# Editing a minibinder against an EVE domain-containing protein

The target was an EVE domain-containing protein from Chlorobiales.

Target sequence: MNFFLLKTEPDDYNIDALARDGETLWDGVENALALKHLRAVKKGDKCFIYHTGKEKRIVGLAEAVADASNEKDATCQLKFLEKFATPLSLAEMKNIDVFQAFELLRLPRLSVMPVPAAIVQEILKRVR

Starting binder sequence: FNIEEVDPDLFEEAYEIMTEEPKSLSAYRVGRRLAKAMAEAAGMSPEEAAEEAYRNARSERERELARLLLDYIRSQ

Structure prediction before any mutation:
Amino acid sequence: MNFFLLKTEPDDYNIDALARDGETLWDGVENALALKHLRAVKKGDKCFIYHTGKEKRIVGLAEAVADASNEKDATCQLKFLEKFATPLSLAEMKNIDVFQAFELLRLPRLSVMPVPAAIVQEILKRVR
Amino acid sequence: FNIEEVDPDLFEEAYEIMTEEPKSLSAYRVGRRLAKAMAEAAGMSPEEAAEEAYRNARSERERELARLLLDYIRSQ
Repeated sequence: MNFFLLKTEPDDYNIDALARDGETLWDGVENALALKHLRAVKKGDKCFIYHTGKEKRIVGLAEAVADASNEKDATCQLKFLEKFATPLSLAEMKNIDVFQAFELLRLPRLSVMPVPAAIVQEILKRVR
Repeated sequence: FNIEEVDPDLFEEAYEIMTEEPKSLSAYRVGRRLAKAMAEAAGMSPEEAAEEAYRNARSERERELARLLLDYIRSQ
């Protein structure tokens, strides 16, 4: 089981919409590296939901209910798992050593990325 | 006003996306774009504009999209 992080503009689509719908098709990813990462998502993998824009924080967790599509316009069906009581901000992550190598910090324009196990553990300690 | 006449290209895009995959990031994004365009063109709130578009629909496609847009707006 692997973890990913998926970015969304909260004015377009947010964690509350995912919670209300229960499931959504994560589509519209255009960046080649983001698409490569999305194609690697397998059924049962977990996805952190990150709100961009003015929020800039990890807000929740979803689960892939099927393998991501293996086409050039990759998509993935996700189900809502959890809205975090204590979202973790980008500003907070910048002050913590374990996150310095995290692609979220290093590649500001990347919208889909894998999350290494050490980083997963640090996120979960802080958002729960 | 008529929903298609506000922006015919956006109408076609929204119709295709929202009728095919109404619960998707693309549907939410295009729905927001269309709602904004309609509200600005009509000088109304997004909900008022969508209700007006529904009443003025000249085709089943216009009526269906206006209804889907209302559902989107009211779910926010």

All structures and outcomes here were predicted by computation, and none was measured experimentally.

## Candidate 1: M38→L and S75→R

The binder with M38→L and S75→R was predicted to bind more avidly than the starting design. Binder position 38, in helix 2, made no lasting target contact with either side chain. Position 75, in helix 4, kept its backbone hydrogen bond to target R20. These contacts did not explain the gain, and neither edit was tested alone. Both were carried forward as the running best.

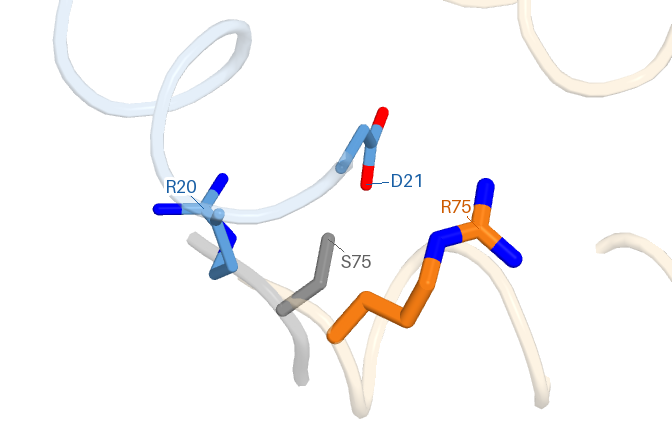
S75→R beside target R20 and D21, with the old side chain gray, the new one orange and target residues blue. These views use one predicted model apiece and draw its polar contacts as dashes; the description keeps to bonds found in a majority of the models.

## Candidate 2: E21→N and S24→V

Modeling suggested that E21→N with S24→V loosened binding greatly versus the running best. Binder loop residues E21 and S24 had both rested against target L25, but the edited binder could not be placed reliably. A branched valine may have suited this loop poorly, although the pair alone could not establish that. The running best stood.

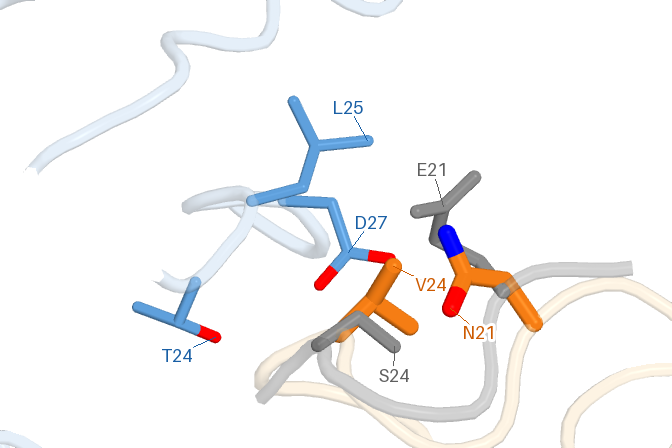
S24→V and E21→N with target T24, L25 and D27.

## Candidate 3: Y54→E

When Y54→E was introduced into the running best, predicted binding was essentially unchanged. Neither tyrosine nor glutamate at this helix 3 position touched the target consistently, which probably explained why so different a side chain mattered so little. The edit was not kept.

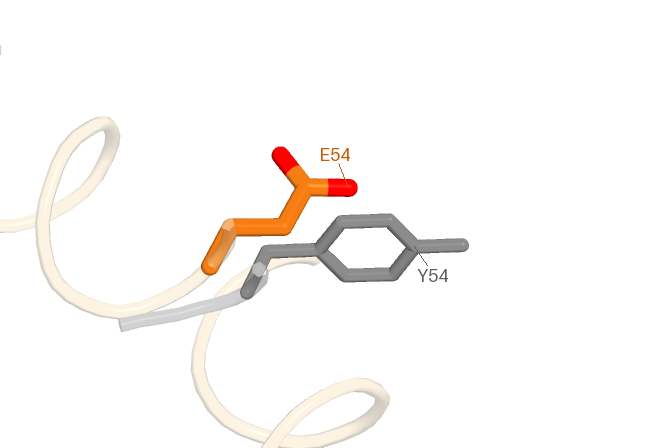
Y54→E, with no target residue near enough to be drawn.

## Candidate 4: E21→K and L25→K

Binding was computed for E21→K with L25→K, which together neither helped nor hurt. Binder K21 still leaned on target L25 and added a salt bridge to target D27. In helix 2, binder K25 preserved leucine's backbone bonds and its packing against target Y13 and W26, plausibly through lysine's long hydrocarbon stem. It also bonded to the backbone of target D27, and binder S24 gained a hydrogen bond to that aspartate. The cost of ordering and desolvating flexible lysines may have offset these additions. Neither edit was kept.

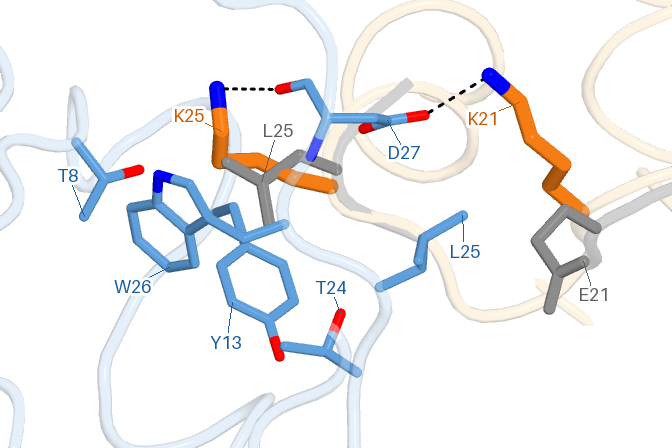
L25→K and E21→K with target Y13, L25, W26 and D27.

## Candidate 5: K23→I, Y28→H and R29→E

Together, K23→I, Y28→H and R29→E probably impaired binding severely, according to the prediction, and were dropped. No dependable complex emerged. Binder loop residue K23 had lain against target D21 and made backbone bonds to target T24 and L25. In helix 2, Y28 had covered target Y13 and A17 while hydrogen-bonding to target D21, and R29 had touched target D12. Glutamate beside that aspartate may have been repelled, but the edits could not be separated.

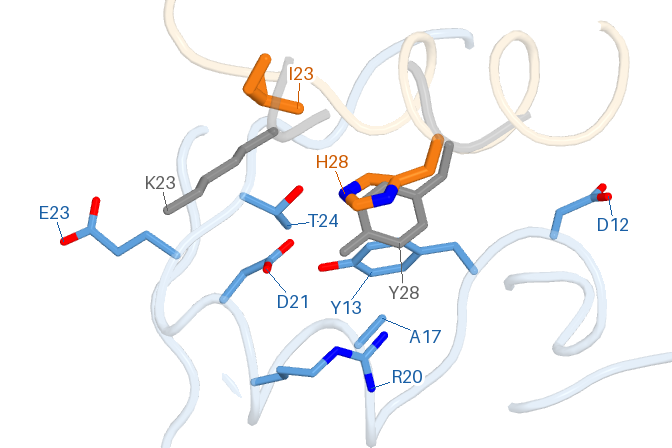
Y28→H and K23→I laid onto the earlier design's pose, with target Y13, A17, D21 and T24.

## Candidate 6: S26→A, R29→K and R32→E

The binder with S26→A, R29→K and R32→E was expected to bind far less avidly than the running best, and was discarded. Its position on the target was uncertain. Of these helix 2 residues, S26 had hydrogen-bonded to target D27, R29 had touched target D12, and R32 had formed a salt bridge with that same aspartate. Removing a hydroxyl and reversing a charge beside acidic residues were both plausible causes.

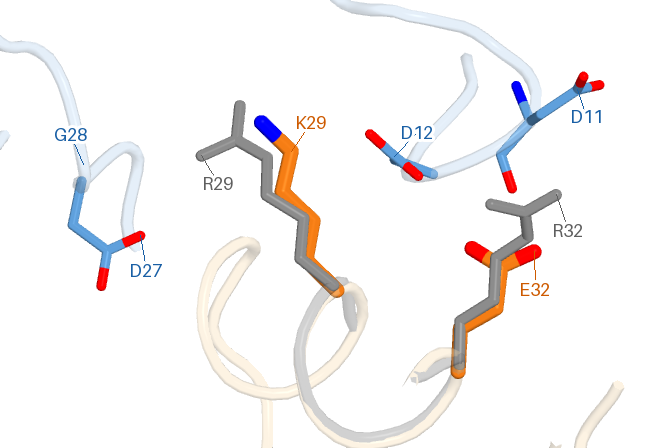
R29→K and R32→E laid onto the earlier design's pose, with target D11, D12, D27 and G28.

## Candidate 7: Y28→V

The modeled complex suggested that Y28→V loosened binding sharply versus the running best. Valine still touched target Y13, but lost tyrosine's contact with target A17 and its hydrogen bond to target D21. Among other shifts, binder K23 came away from target D21. Valine, short and without a hydroxyl, apparently could not span this site, so tyrosine stayed.

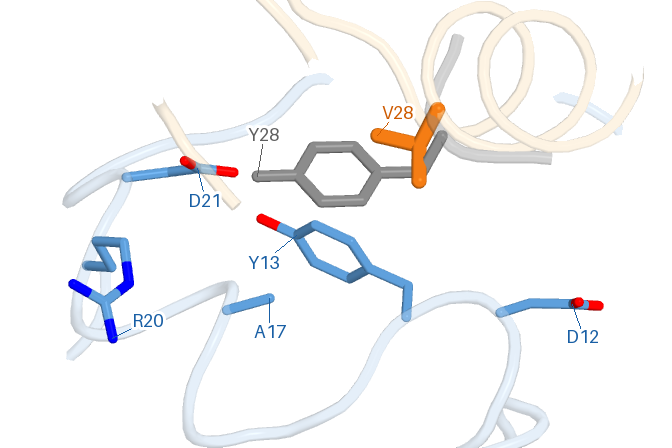
Y28→V with target Y13, A17, R20 and D21.

## Candidate 8: R32→H

When R32→H was introduced into the running best, predicted binding weakened. Binder R32 had lain against target D11, hydrogen-bonded to its backbone and paired with the charge of target D12. Histidine only grazed these aspartates, probably because it is shorter and mostly neutral. A new salt bridge from binder R75 to target D21 came with a close approach to the positive target R20. The edit was not kept.

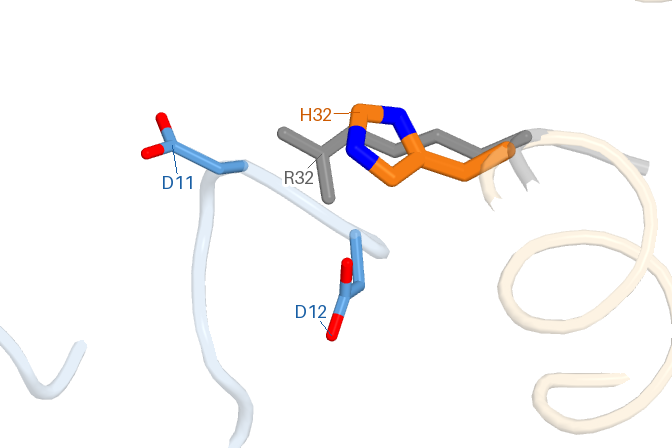
R32→H with target D11 and D12.

## Candidate 9: E21→N

Binding was computed for E21→N alone, which helped, making this the running best. Binder N21 only brushed target L25, where glutamate had packed, and binder K23 lost its backbone bond to that leucine. Meanwhile, binder L25 gained contact with target T24, and binder R75 formed a salt bridge with target D21. Removing negative charge near an acidic surface may have helped, although lysine here had brought no net gain alongside L25→K. The result also pointed to S24→V, alone or in combination, as the trouble in candidate 2.

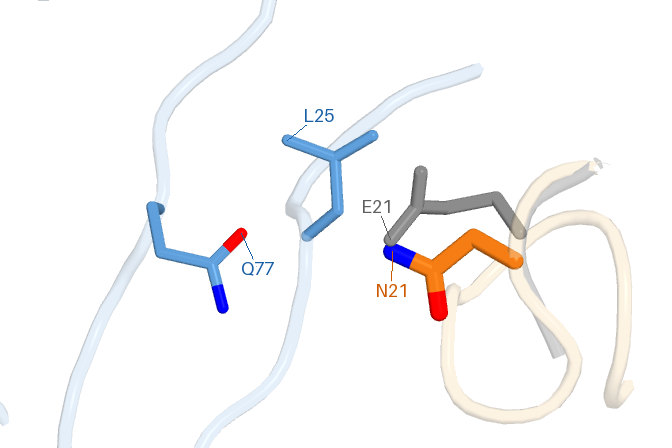
E21→N with target L25 and Q77.

## Candidate 10: E20→R, L25→T and G31→A

Together, E20→R, L25→T and G31→A probably improved binding, going by the model, and all three joined the running best. Binder T25 retained the backbone bonds and the packing against target Y13 and W26, while adding hydrogen bonds to the backbone and side chain of target D27. Threonine's methyl and hydroxyl seemed well matched to this mixed aromatic and polar site. Binder R20 in helix 1 and A31 in helix 2 made no persistent target contact, but could have contributed through overall charge and helix stability, so the credit remained unassigned. Binder R75 lost its salt bridge and sat near target R20.

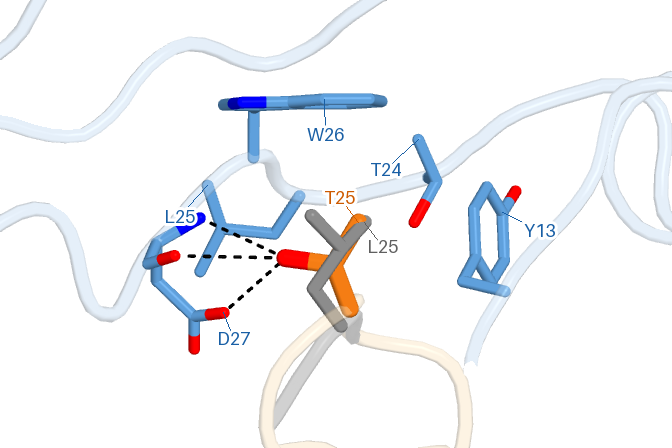
L25→T with target Y13, L25, W26 and D27.

## Candidate 11: T25→K and Y28→W

The binder with T25→K and Y28→W was predicted to bind much less avidly than the running best. Binder K25 kept the aromatic packing but only part of threonine's hydrogen bonding to target D27. Binder W28 lay against target D12, Y13 and A17, without the hydrogen bonds that tyrosine by then made to target R20 and D21. Binder R32 also lost its salt bridge. A larger ring apparently did not make up for these polar losses, and both edits were dropped.

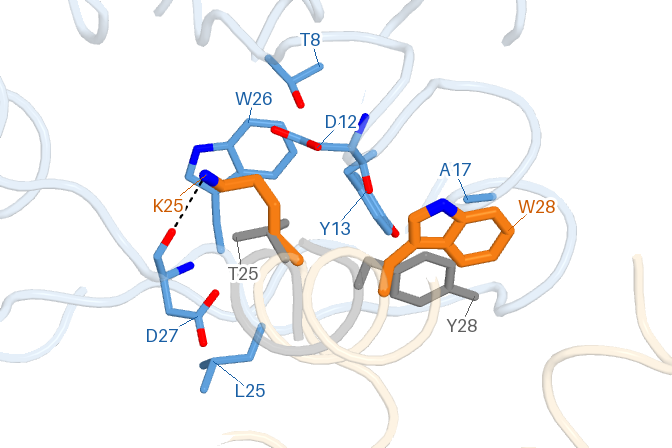
T25→K and Y28→W with target D12, Y13, A17, W26 and D27.

## Candidate 12: S26→I and R75→D

The modeled complex suggested that S26→I with R75→D loosened binding versus the running best. Binder I26 replaced serine's side-chain hydrogen bond to target D27 with simple packing. Binder D75 kept the backbone bond to target R20, but exchanged one like-charge neighbor, that arginine, for another, target D21. Either edit could have been costly, and neither was kept.

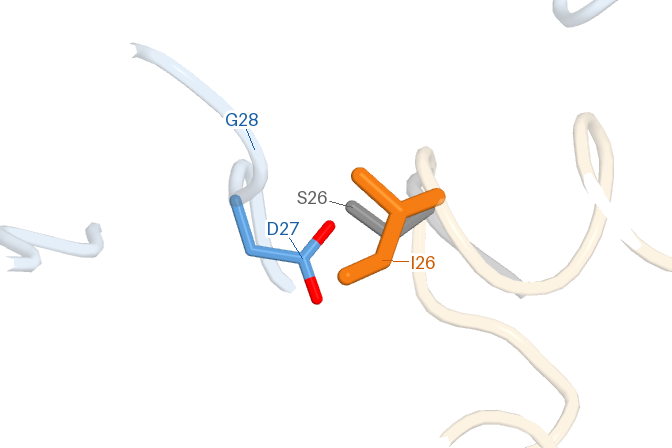
S26→I with target D27 and G28.

## Candidate 13: N21→Q, K23→P and S24→Y

When N21→Q, K23→P and S24→Y were introduced into the running best's loop, predicted binding weakened greatly. Binder Q21 had no lasting target contact, while P23 kept lysine's contacts and regained the backbone bond to target L25. Binder Y24 rested on target L25 and D27 but lost serine's hydrogen bond to the latter. As in candidate 2, replacing this small serine may have mattered, though it was never tested alone. The running best stood.

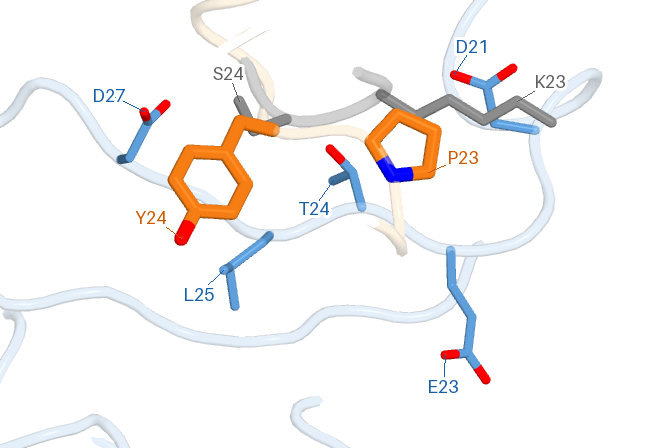
K23→P and S24→Y with target D21, T24, L25 and D27.

## Candidate 14: Y28→F

Binding was computed for Y28→F, which hurt it badly and was not kept. This edit removed only a hydroxyl. The ring still met target Y13 and A17 and also touched target D12, but the hydrogen bonds to target R20 and D21 disappeared. Neighboring contacts shifted too, with binder T25 losing its backbone bond to target D27. This was the clearest sign that position 28 needed the hydroxyl as well as the ring.

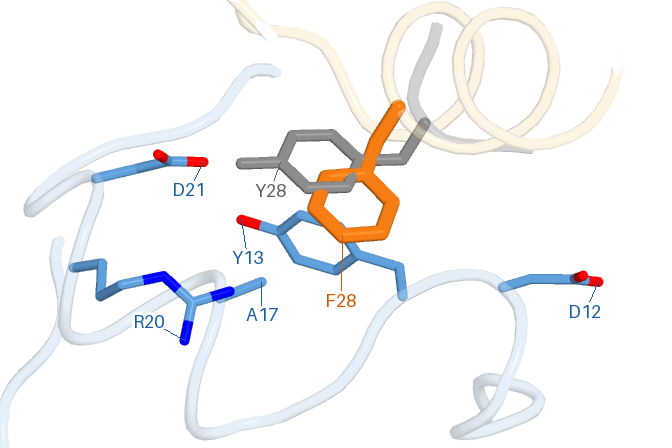
Y28→F with target D12, Y13, A17, R20 and D21.

## Candidate 15: T25→A and Y28→W

T25→A with Y28→W probably impaired binding heavily, judging by the prediction, which gave no trustworthy bound arrangement. The edits removed the binder hydroxyls facing target D27 and target R20 and D21, respectively. That loss was a likely explanation, though there were no reliable new contacts to inspect. Both were discarded.

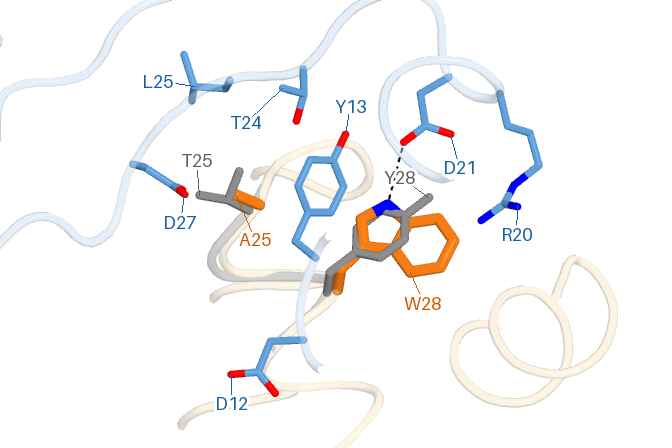
Y28→W and T25→A laid onto the earlier design's pose, with target Y13, R20, D21 and D27.

## Candidate 16: S26→G

The binder with S26→G was expected to bind less avidly than the running best. Glycine retained the backbone hydrogen bond to target D27 but could not supply serine's side-chain bond, and binder T25 lost its own backbone bond to that aspartate. As with isoleucine, the missing hydroxyl was a plausible cause, and glycine may also have loosened the helix. Serine stayed.

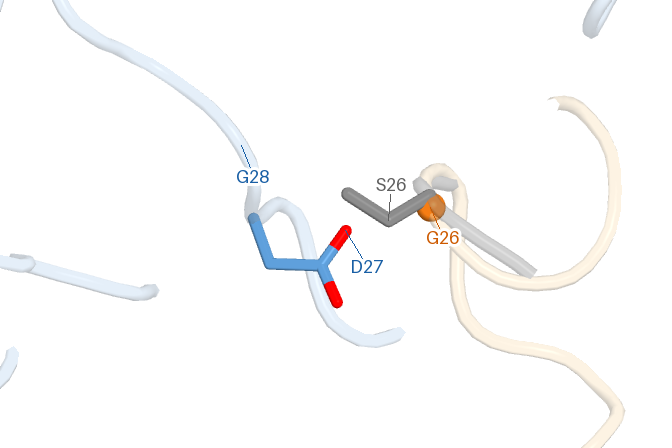
S26→G with target D27 and G28.

## Candidate 17: T25→L, Y28→R and Y72→F

Modeling suggested that T25→L, Y28→R and Y72→F loosened binding drastically versus the running best, leaving the binder's placement unresolved. Leucine had been tolerated at binder position 25 earlier, and Y72 in helix 4 had made no stable target contact. Suspicion therefore fell mainly on the loss of binder Y28, with its packing and hydrogen bonds. None of the edits was kept.

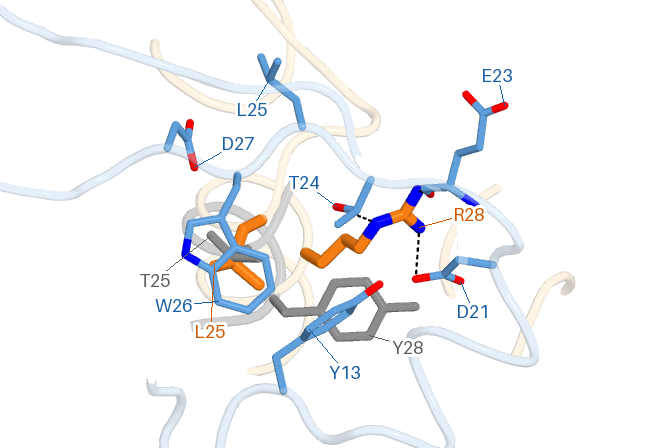
T25→L and Y28→R with target Y13, D21, W26 and D27.

## Candidate 18: S26→H and Y28→F

When S26→H and Y28→F were introduced into the running best, computed binding became far weaker. Binder H26 lay against target D27 and G28 without serine's side-chain bond, and binder F28 touched only target Y13. Binder R29 gained a hydrogen bond to the backbone of target G28, and binder R32 a salt bridge to target D11, but these apparently could not replace the lost hydroxyls. Both edits were dropped.

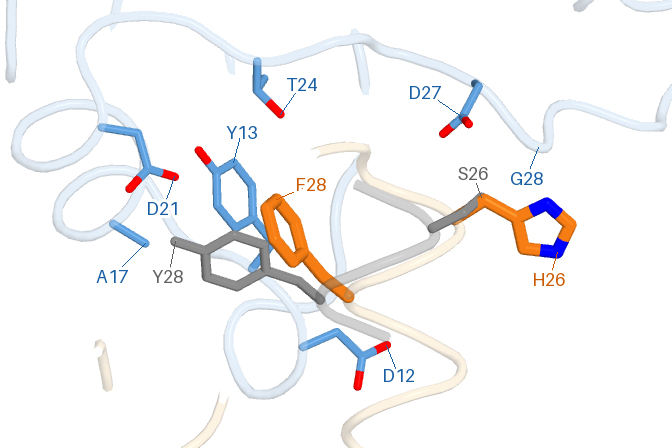
Y28→F and S26→H with target Y13, D21, D27 and G28.

## Candidate 19: T25→Y and Y28→F

Binding was computed for T25→Y with Y28→F, which together hurt it severely and yielded no credible complex. Phenylalanine again lacked the hydroxyl that had bonded to target R20 and D21. A bulky tyrosine at binder position 25 might also have crowded target Y13 and W26, but Y28→F alone had already produced a large predicted loss. The running best stood.

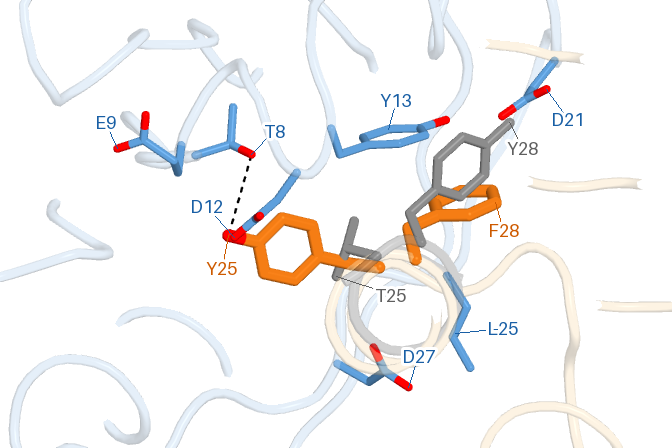
T25→Y and Y28→F with target D12, Y13, D21, L25 and D27.

## The final design and what this target wants

The overall best was candidate 10, carrying E20→R, E21→N, L25→T, G31→A, M38→L and S75→R. It was predicted to bind far better than the start, with a confidently modeled interface.

Final binder sequence: FNIEEVDPDLFEEAYEIMTRNPKSTSAYRVARRLAKALAEAAGMSPEEAAEEAYRNARSERERELARLLLDYIRRQ

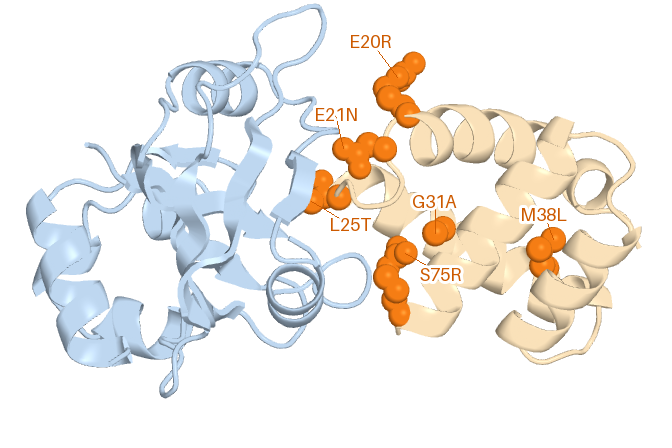
The whole final complex, with the target pale blue, the binder pale orange and side chains that differ from the start as orange spheres.

The predictions favored an interface carried by binder helix 2 and the loop before it. The clearest preference was for tyrosine at binder position 28, with its ring against target Y13 and A17 and its hydroxyl bonded to target R20 and D21. Every candidate that replaced it fared far worse.

Around target D27, the predictions favored the small hydroxyl-bearing binder residues S24, T25 and S26. Position 25 also tolerated leucine and lysine, which preserved packing on target Y13 and W26 and backbone pairing with target L25. Beside target D11 and D12, the long, positive arginine at binder position 32 was preferred, and at position 21 asparagine did better than glutamate. Binder K23, R29 and R75 supplied further contacts, but their side-chain needs were never isolated.

The changes to avoid, on these predictions, were losing the hydroxyl at binder position 26 or 28, shortening R32 or reversing its charge, and probably adding bulk at position 24. Extra packing or salt bridges elsewhere did not rescue the candidates that gave up these polar contacts.